# Designing a minibinder for leucyl/phenylalanyl-tRNA–protein transferase

The target is leucyl/phenylalanyl-tRNA–protein transferase from Bacteroidota. The site comprises its N-terminal segment, nearby strands with hydrophobic side chains, and loops rich in acidic residues.

Target sequence: MPIYQLDSQSMWFPTPDLWEPDEGIVAVGGDLSPKRLEAAYDQGIFPWNEPESDLLWWCPLERMVLRPKEVHISKSSRNLINQQRFQISFNKDFDAVIEACKEVNRPGQEGTWITDEHIASFKQLHREGRAFSVEAWQDEQLVGGLYGLSTGACFSGESMFSKQSNAGKICFIELCKRLDFWGIHLIDCQIYNSYLASLGAYRISRESFLKALDFCRSEHPDWEEIFS

Starting minibinder, 85 residues: MIARIIKLDDGKRYLVLFDAEKQTFRLNRARNIDGHTPYGKSIFNLSMKELKRIWRKDPLLKEVMEHLKRKHLKLYEKIMEAMEQ

The predicted pose of the binder on its target:
Amino acid sequence: MPIYQLDSQSMWFPTPDLWEPDEGIVAVGGDLSPKRLEAAYDQGIFPWNEPESDLLWWCPLERMVLRPKEVHISKSSRNLINQQRFQISFNKDFDAVIEACKEVNRPGQEGTWITDEHIASFKQLHREGRAFSVEAWQDEQLVGGLYGLSTGACFSGESMFSKQSNAGKICFIELCKRLDFWGIHLIDCQIYNSYLASLGAYRISRESFLKALDFCRSEHPDWEEIFS
Amino acid sequence: MIARIIKLDDGKRYLVLFDAEKQTFRLNRARNIDGHTPYGKSIFNLSMKELKRIWRKDPLLKEVMEHLKRKHLKLYEKIMEAMEQ
Repeated sequence: MPIYQLDSQSMWFPTPDLWEPDEGIVAVGGDLSPKRLEAAYDQGIFPWNEPESDLLWWCPLERMVLRPKEVHISKSSRNLINQQRFQISFNKDFDAVIEACKEVNRPGQEGTWITDEHIASFKQLHREGRAFSVEAWQDEQLVGGLYGLSTGACFSGESMFSKQSNAGKICFIELCKRLDFWGIHLIDCQIYNSYLASLGAYRISRESFLKALDFCRSEHPDWEEIFS
Repeated sequence: MIARIIKLDDGKRYLVLFDAEKQTFRLNRARNIDGHTPYGKSIFNLSMKELKRIWRKDPLLKEVMEHLKRKHLKLYEKIMEAMEQ
């Protein structure tokens, strides 16, 4: 019941029947090419590794998820939204958002996994209509944002940044409102994060996540329209 | 988590897994099954304190650590630093 070394020539990942029941790492190696990333996320697998590591591919034993309808909106967040403190846009500047996620999060090593390869591949996924961004503007400056990718009716959130207090949080809340309106009911948050837990995210078993994702994969929402 | 695929002098491949947050060191040996290279259950799954106590005494762990020192110096240094904390 192994961690599989990936082949350089194919986009193959081990299916769940091959995974170790008490192991969250399912594969090692491969690359971050757009096609391999698509193959991974289609199976609920995501890449994450520290700079000194070979590439690791995860499907954790517990998955952090959020239902857009269940996002917690504090009184202070509601006030910021009602005041229109930030101007929120969707897909306006994906490149600026992903670059900012790398730069703003680099202190404290939260952005060290966002390599130039990751950025290049996600920019290509964005051009192909698979990756999307949310932007927060203040005085025409980008002050917060997030990006992620779709797998059927699931949105996998990749990274978020704030240059102004709460800018990233407001992006996330507005994303949840938009996704709920369009009938998207699953956000993949990957691993436990106390900040996302405070926003209503929670852990489910790997088995439950894969079942939910399988259902999501059978649906074909118009993500381009959702993020327009 | 930092992982490295290594090949030792016995010709066998191993997967080294170091988790600085959990303070654990794992070593898995490669198997060759149906054209794939699986790394099975850990041969070693150690806390940093356990690794510190035994690695110089266990022939396999000693060879692994010496290999890391030669080929993956930054990982070796992170593991050594973690054992001293």

Every complex described here is a prediction, and every outcome comes from scoring its modelled interface rather than from measurement. Each new design is made from, and compared with, the best so far, called the working design.

## The binder's N-terminus and the loop after strand 4

Problem: What does G40→A do in the loop after the binder's fourth strand?

Solution: The design ranks far worse and is set aside. Binder G40 only grazes target M1 and P2, yet with alanine the binder cannot be placed reliably. Such light contacts do not explain the loss. The loop may need a backbone shape that glycine adopts easily, or it may lack room for a methyl group.

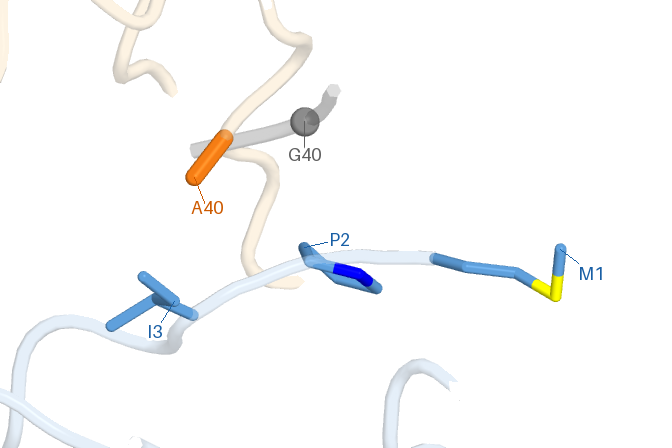
G40→A, laid onto the earlier pose near target M1, P2 and I3, with the old side chain gray, the new one orange and target residues blue. The close-ups each come from a single predicted structure, whose polar contacts are dashed; the text counts only contacts that most of the models share.

Problem: How does the binder fare with M1→K at its N-terminus and R26→A in strand 3?

Solution: Predicted affinity falls sharply, and neither substitution is kept. Binder M1 lies against target I25, L56 and W58, and its backbone hydrogen-bonds to E50. Lysine still touches I25 and W58 and forms a salt bridge with target E23, but loses L56 and E50. Meanwhile, alanine removes binder R26's own bridge to E23. A charge probably suits this hydrophobic patch poorly, although either substitution could be responsible.

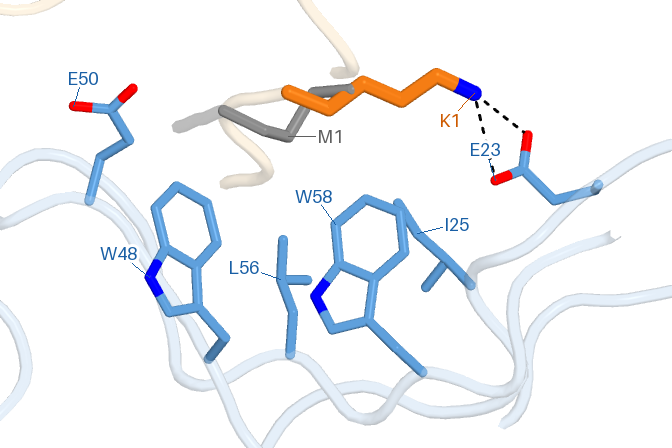
M1→K among target E23, I25, W48, E50, L56 and W58.

Problem: What follows from A3→G in the binder's first strand?

Solution: This design ranks better and becomes the working design. Glycine gives up alanine's contact with target L56 but preserves the backbone hydrogen bonds to S53 and D54. Binder M1 also gains a backbone-to-backbone bond with target E50. Removing the methyl group may let the strand settle more snugly along this loop.

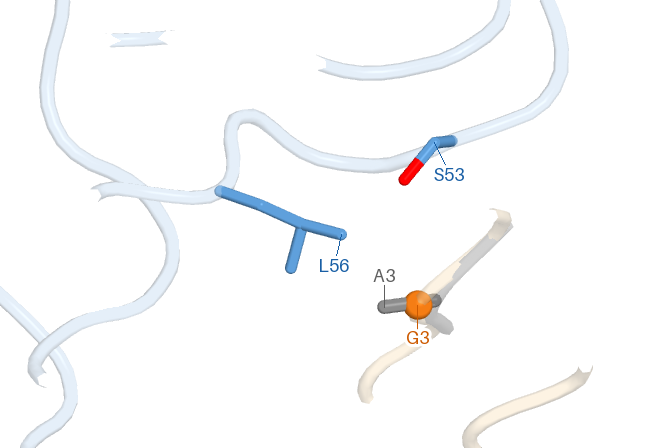
A3→G beside target S53 and L56.

Problem: What is the effect of K41→I, in the loop after strand 4?

Solution: It brings a large predicted loss, so lysine stays. Binder K41 rests against target E20, whereas the isoleucine design yields no trustworthy complex. A flexible, positive side chain plausibly suits this acidic neighbour better than a branched hydrocarbon does.

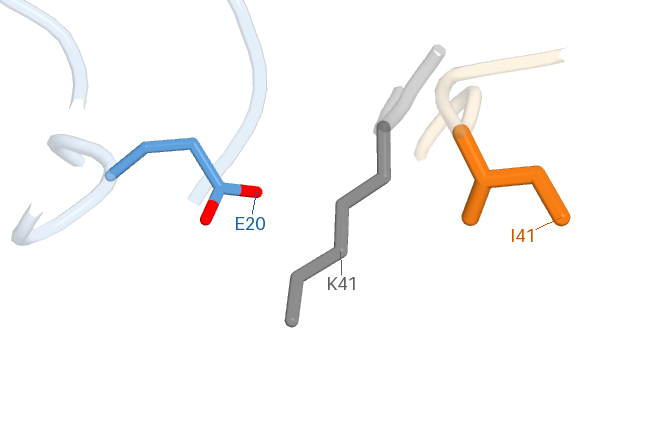
K41→I, overlaid on the earlier pose beside target E20.

## The binder's sheet and the target's N-terminal segment

Problem: What happens with R13→M in strand 2 and T37→I in strand 4?

Solution: Predicted affinity rises, and both substitutions are carried forward. Binder R13, hydrogen-bonded to target Q5 at the start, has no steady partner in the working design, and methionine only brushes Q5. Binder I37, like threonine, lies against Q5 and pairs with its backbone. The contacts change too little to explain the gain. Isoleucine may support the paired strand, but neither substitution is tested alone.

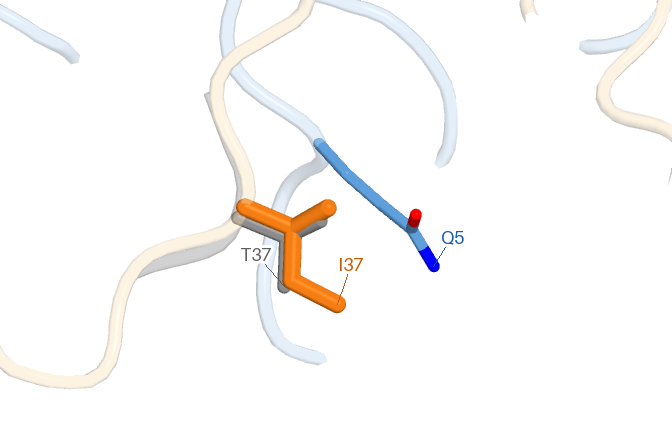
T37→I next to target Q5.

Problem: How do I5→V in strand 1 and L15→P in strand 2 affect the design?

Solution: It is expected to be a much weaker binder, and both are dropped. Binder I5 touches target Q5 and V28 and bonds through its backbone to D54, while binder L15 meets target I3 and V28. Afterwards, no dependable binding arrangement emerges. Valine shortens a hydrophobic side chain, and proline removes a backbone NH and may distort the sheet. Their separate effects are unknown.

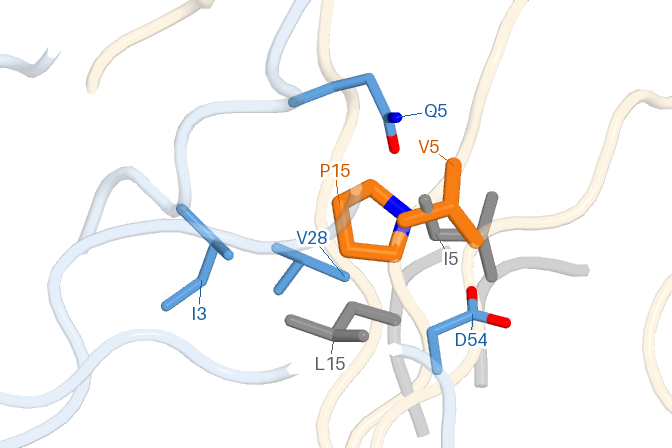
I5→V and L15→P with target I3, Q5, V28 and D54.

Problem: Where does P38→A, in strand 4, leave the binder?

Solution: It is superior by the score, and A38 joins the working design. Alanine touches target P2 and Y4 just as proline does. Elsewhere, binder I33 gains contact with target P2, and binder L15 loses contact with target V28. Freed from the proline ring, the strand may take a more regular shape beside the target's strand.

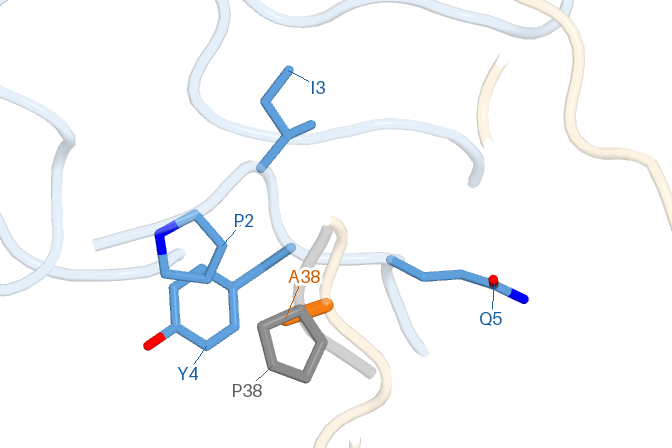
P38→A alongside target P2, I3, Y4 and Q5.

Problem: What about Y39→P, one position further along strand 4?

Solution: The design ranks far worse and is discarded. Binder Y39 pairs with the backbone of target I3, hydrogen-bonds to Q5 and leans on Q5 and V28. With proline the binder shifts, and residue 39 meets target E23, I25 and V26 instead. Some new contacts form, but binder M1, R4 and I5 lose packing against target L56, D54 and Q5, respectively. Proline lacks both the aromatic ring and the backbone NH, which probably undermines the strand pairing.

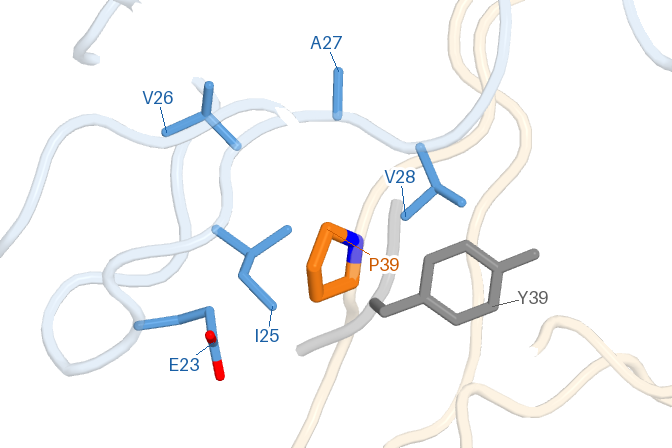
Y39→P near target E23, I25, V26 and V28, with the old binder laid onto the new pose.

Problem: What comes of I33→K in strand 3 together with L51→F in helix 1?

Solution: Predicted affinity is about the same, and the working design stands. Binder residue 33 trades contact with target P2 for Y4, perhaps an even exchange. Binder residue 51 has no lasting contact with the target as either leucine or phenylalanine.

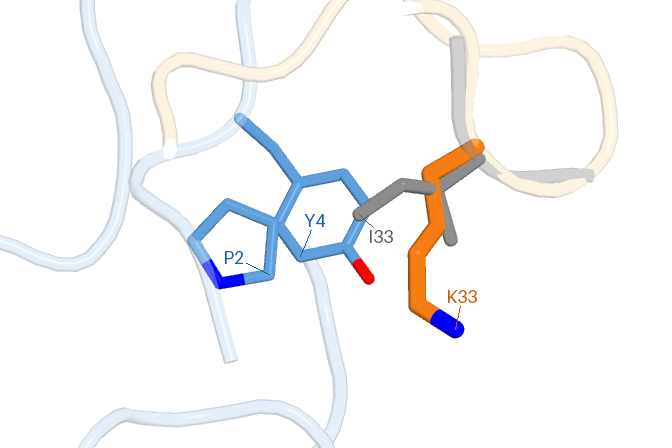
I33→K with target P2 and Y4.

Problem: How does R4→G in strand 1 combine with Y39→P in strand 4?

Solution: The pair is far inferior by the score and is not adopted. Binder R4 forms a salt bridge with target D54 and a hydrogen bond to the E52 backbone, while binder Y39 engages target I3, Q5 and V28. With both replaced, the binder's position becomes uncertain. Y39→P already gives a large predicted loss alone, so the cost of the glycine cannot be read from this design.

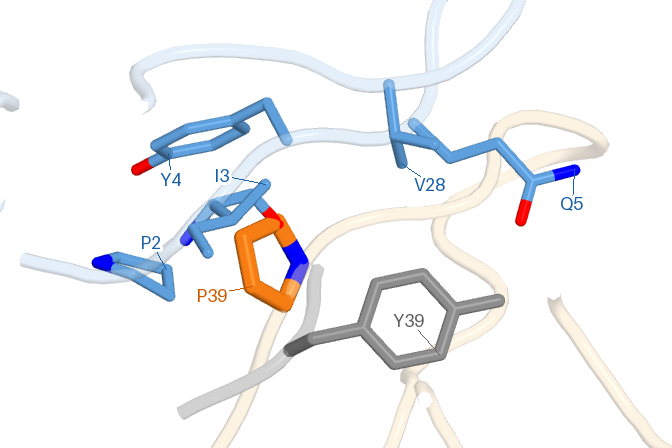
Y39→P, superimposed on the earlier pose near target P2, I3, Y4, Q5 and V28.

Problem: What does Y39→N do at that same strand position?

Solution: Predicted affinity falls steeply, so tyrosine remains. Asparagine keeps the backbone bond to target I3 but loses the contacts with Q5 and V28. Binder R4 and I33 also lose packing against target D54 and P2, respectively. Backbone pairing alone therefore seems insufficient here, and a large hydrophobic side chain reaching V28 probably matters too.

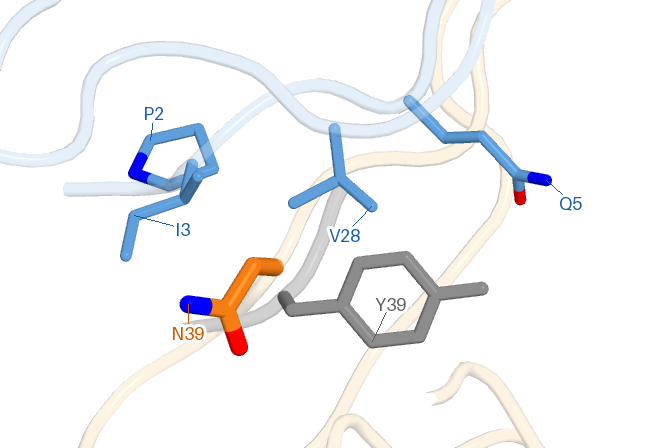
Y39→N with target P2, I3, Q5 and V28.

## The target's acidic loop and hydrophobic surfaces

Problem: What changes with K78→L in the binder's third helix?

Solution: The ranking hardly moves, and lysine is retained. Binder K78 lies against target E52, which leucine scarcely reaches. The lysine makes no salt bridge there in the model, and this contact appears to contribute little.

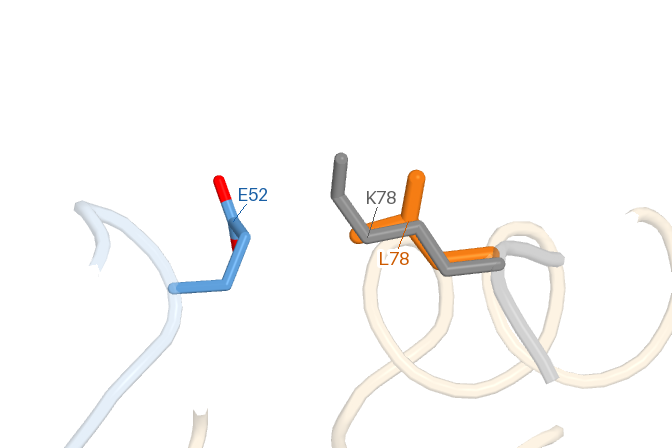
K78→L beside target E52.

Problem: How does H36→F in strand 4 compare?

Solution: It is level by the score and is not carried forward. Both rings sit against target Y4 and W12. This aromatic surface seems to accept either flat side chain, with no evident need for histidine's nitrogens.

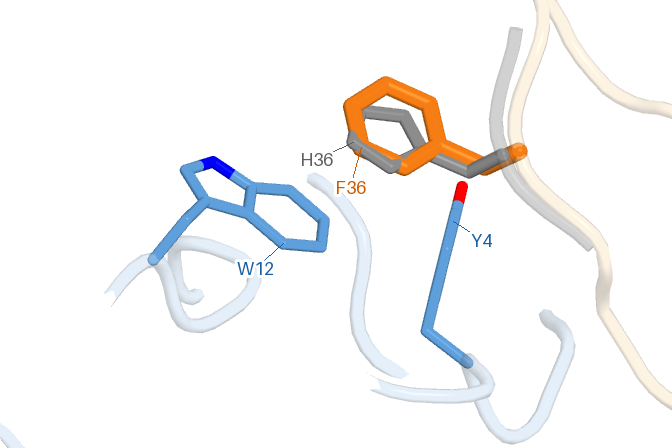
H36→F next to target Y4 and W12.

Problem: What is the result of R4→K in strand 1?

Solution: There is no clear predicted gain or loss, and arginine stays. Lysine reproduces the hydrogen bond to the backbone of target E52, as well as the packing and salt bridge with D54. Either long, positive side chain appears to serve this acidic loop.

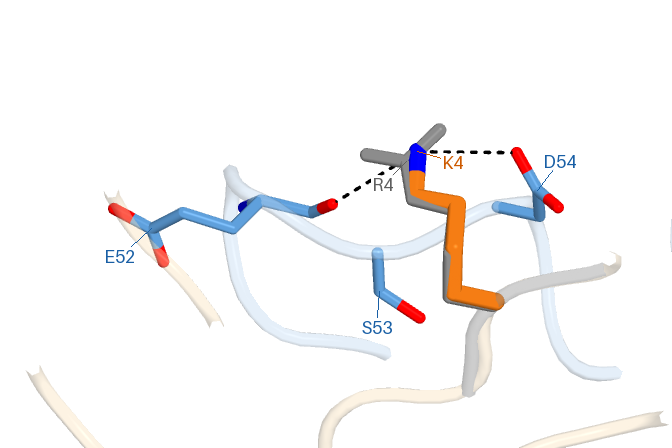
R4→K alongside target E52, S53 and D54.

Problem: How does the binder respond to I2→N, also in strand 1?

Solution: It ranks about the same, leaving the working design unchanged. Binder I2 touches target E50, E52 and S53. Asparagine keeps E50 and S53, while binder M1 loses a backbone hydrogen bond to E50. Facing a polar loop, position 2 apparently need not be hydrophobic.

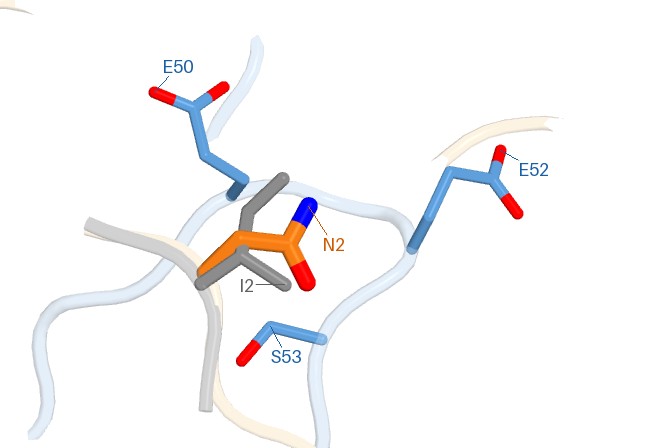
I2→N with target E50, E52 and S53.

Problem: What does L15→G do in strand 2?

Solution: The design is expected to be a far weaker binder, so leucine is kept. Glycine loses the contact with target I3, and binder M1 loses its backbone-to-backbone bond with target E50. Removing the side chain probably leaves a hydrophobic gap and may also loosen the binder's sheet.

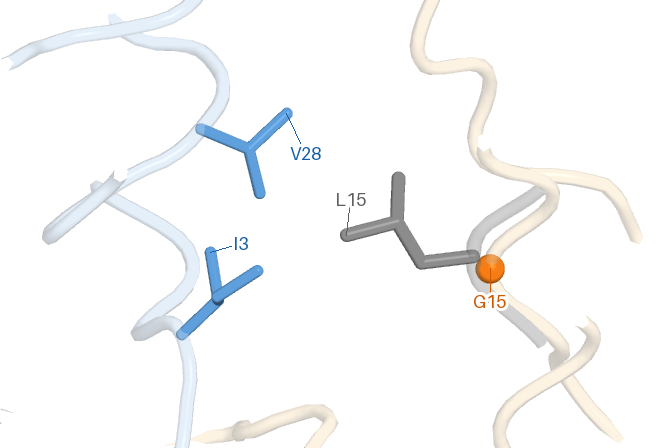
L15→G near target I3 and V28.

Problem: What happens when I2→R in strand 1 accompanies Y39→F in strand 4?

Solution: Predicted affinity holds roughly steady, and neither is adopted. Binder R2 loses contact with target E52 but adds a salt bridge to E50 and a hydrogen bond to the P51 backbone, while binder R4 gains contact with target S53. Binder F39 keeps the backbone bond to target I3 and the contact with V28, but loses Q5. The ring may matter more than tyrosine's hydroxyl, although the arginine could be masking a cost.

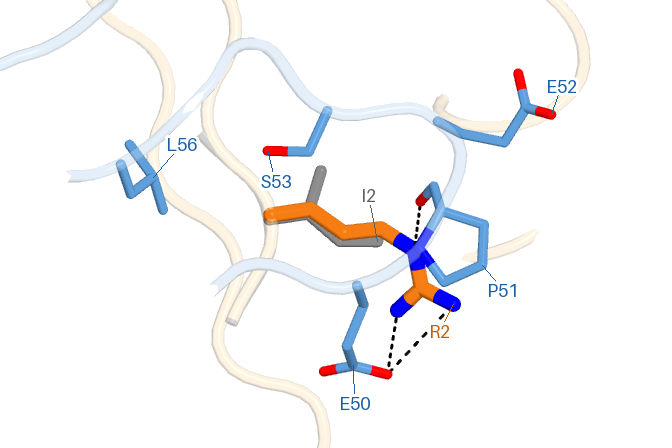
I2→R among target E50, P51, E52, S53 and L56.

## The whole interface

The best design overall carries A3→G, R13→M, T37→I and P38→A. It ranks far better than the starting design, and its interface is predicted with confidence.

Final sequence: MIGRIIKLDDGKMYLVLFDAEKQTFRLNRARNIDGHIAYGKSIFNLSMKELKRIWRKDPLLKEVMEHLKRKHLKLYEKIMEAMEQ

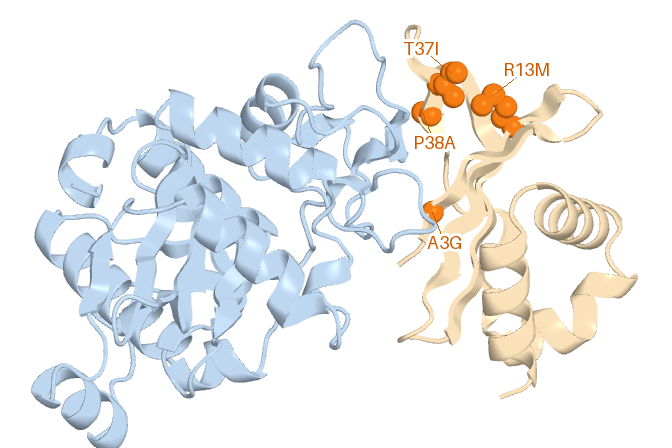
The final complex, with the target pale blue, the binder pale orange and side chains that differ from the start as orange spheres.

The predictions favor a binder that holds two stretches of the target through backbone hydrogen bonds. In the first, binder residues 1–5 follow the target's acidic E50–D54 loop. They fare best with methionine at 1 against target L56 and W58, glycine at 3, and arginine or lysine at 4 opposite target D54. Binder position 2 tolerates polar replacements.

In the second, binder residues 36–39 run along the target's I3–Y4–Q5 strand. The favored pattern is a flat ring at 36, isoleucine at 37 (tested only together with M13), alanine rather than proline at 38, and an aromatic side chain at 39 reaching target V28. Binder I5, L15 and L17 add hydrophobic contacts, and binder R26 pairs with target E23.

The models disfavor proline or asparagine at binder position 39, glycine at 15, alanine at 40 and isoleucine at 41. They also argue against M1→K combined with R26→A, and I5→V combined with L15→P.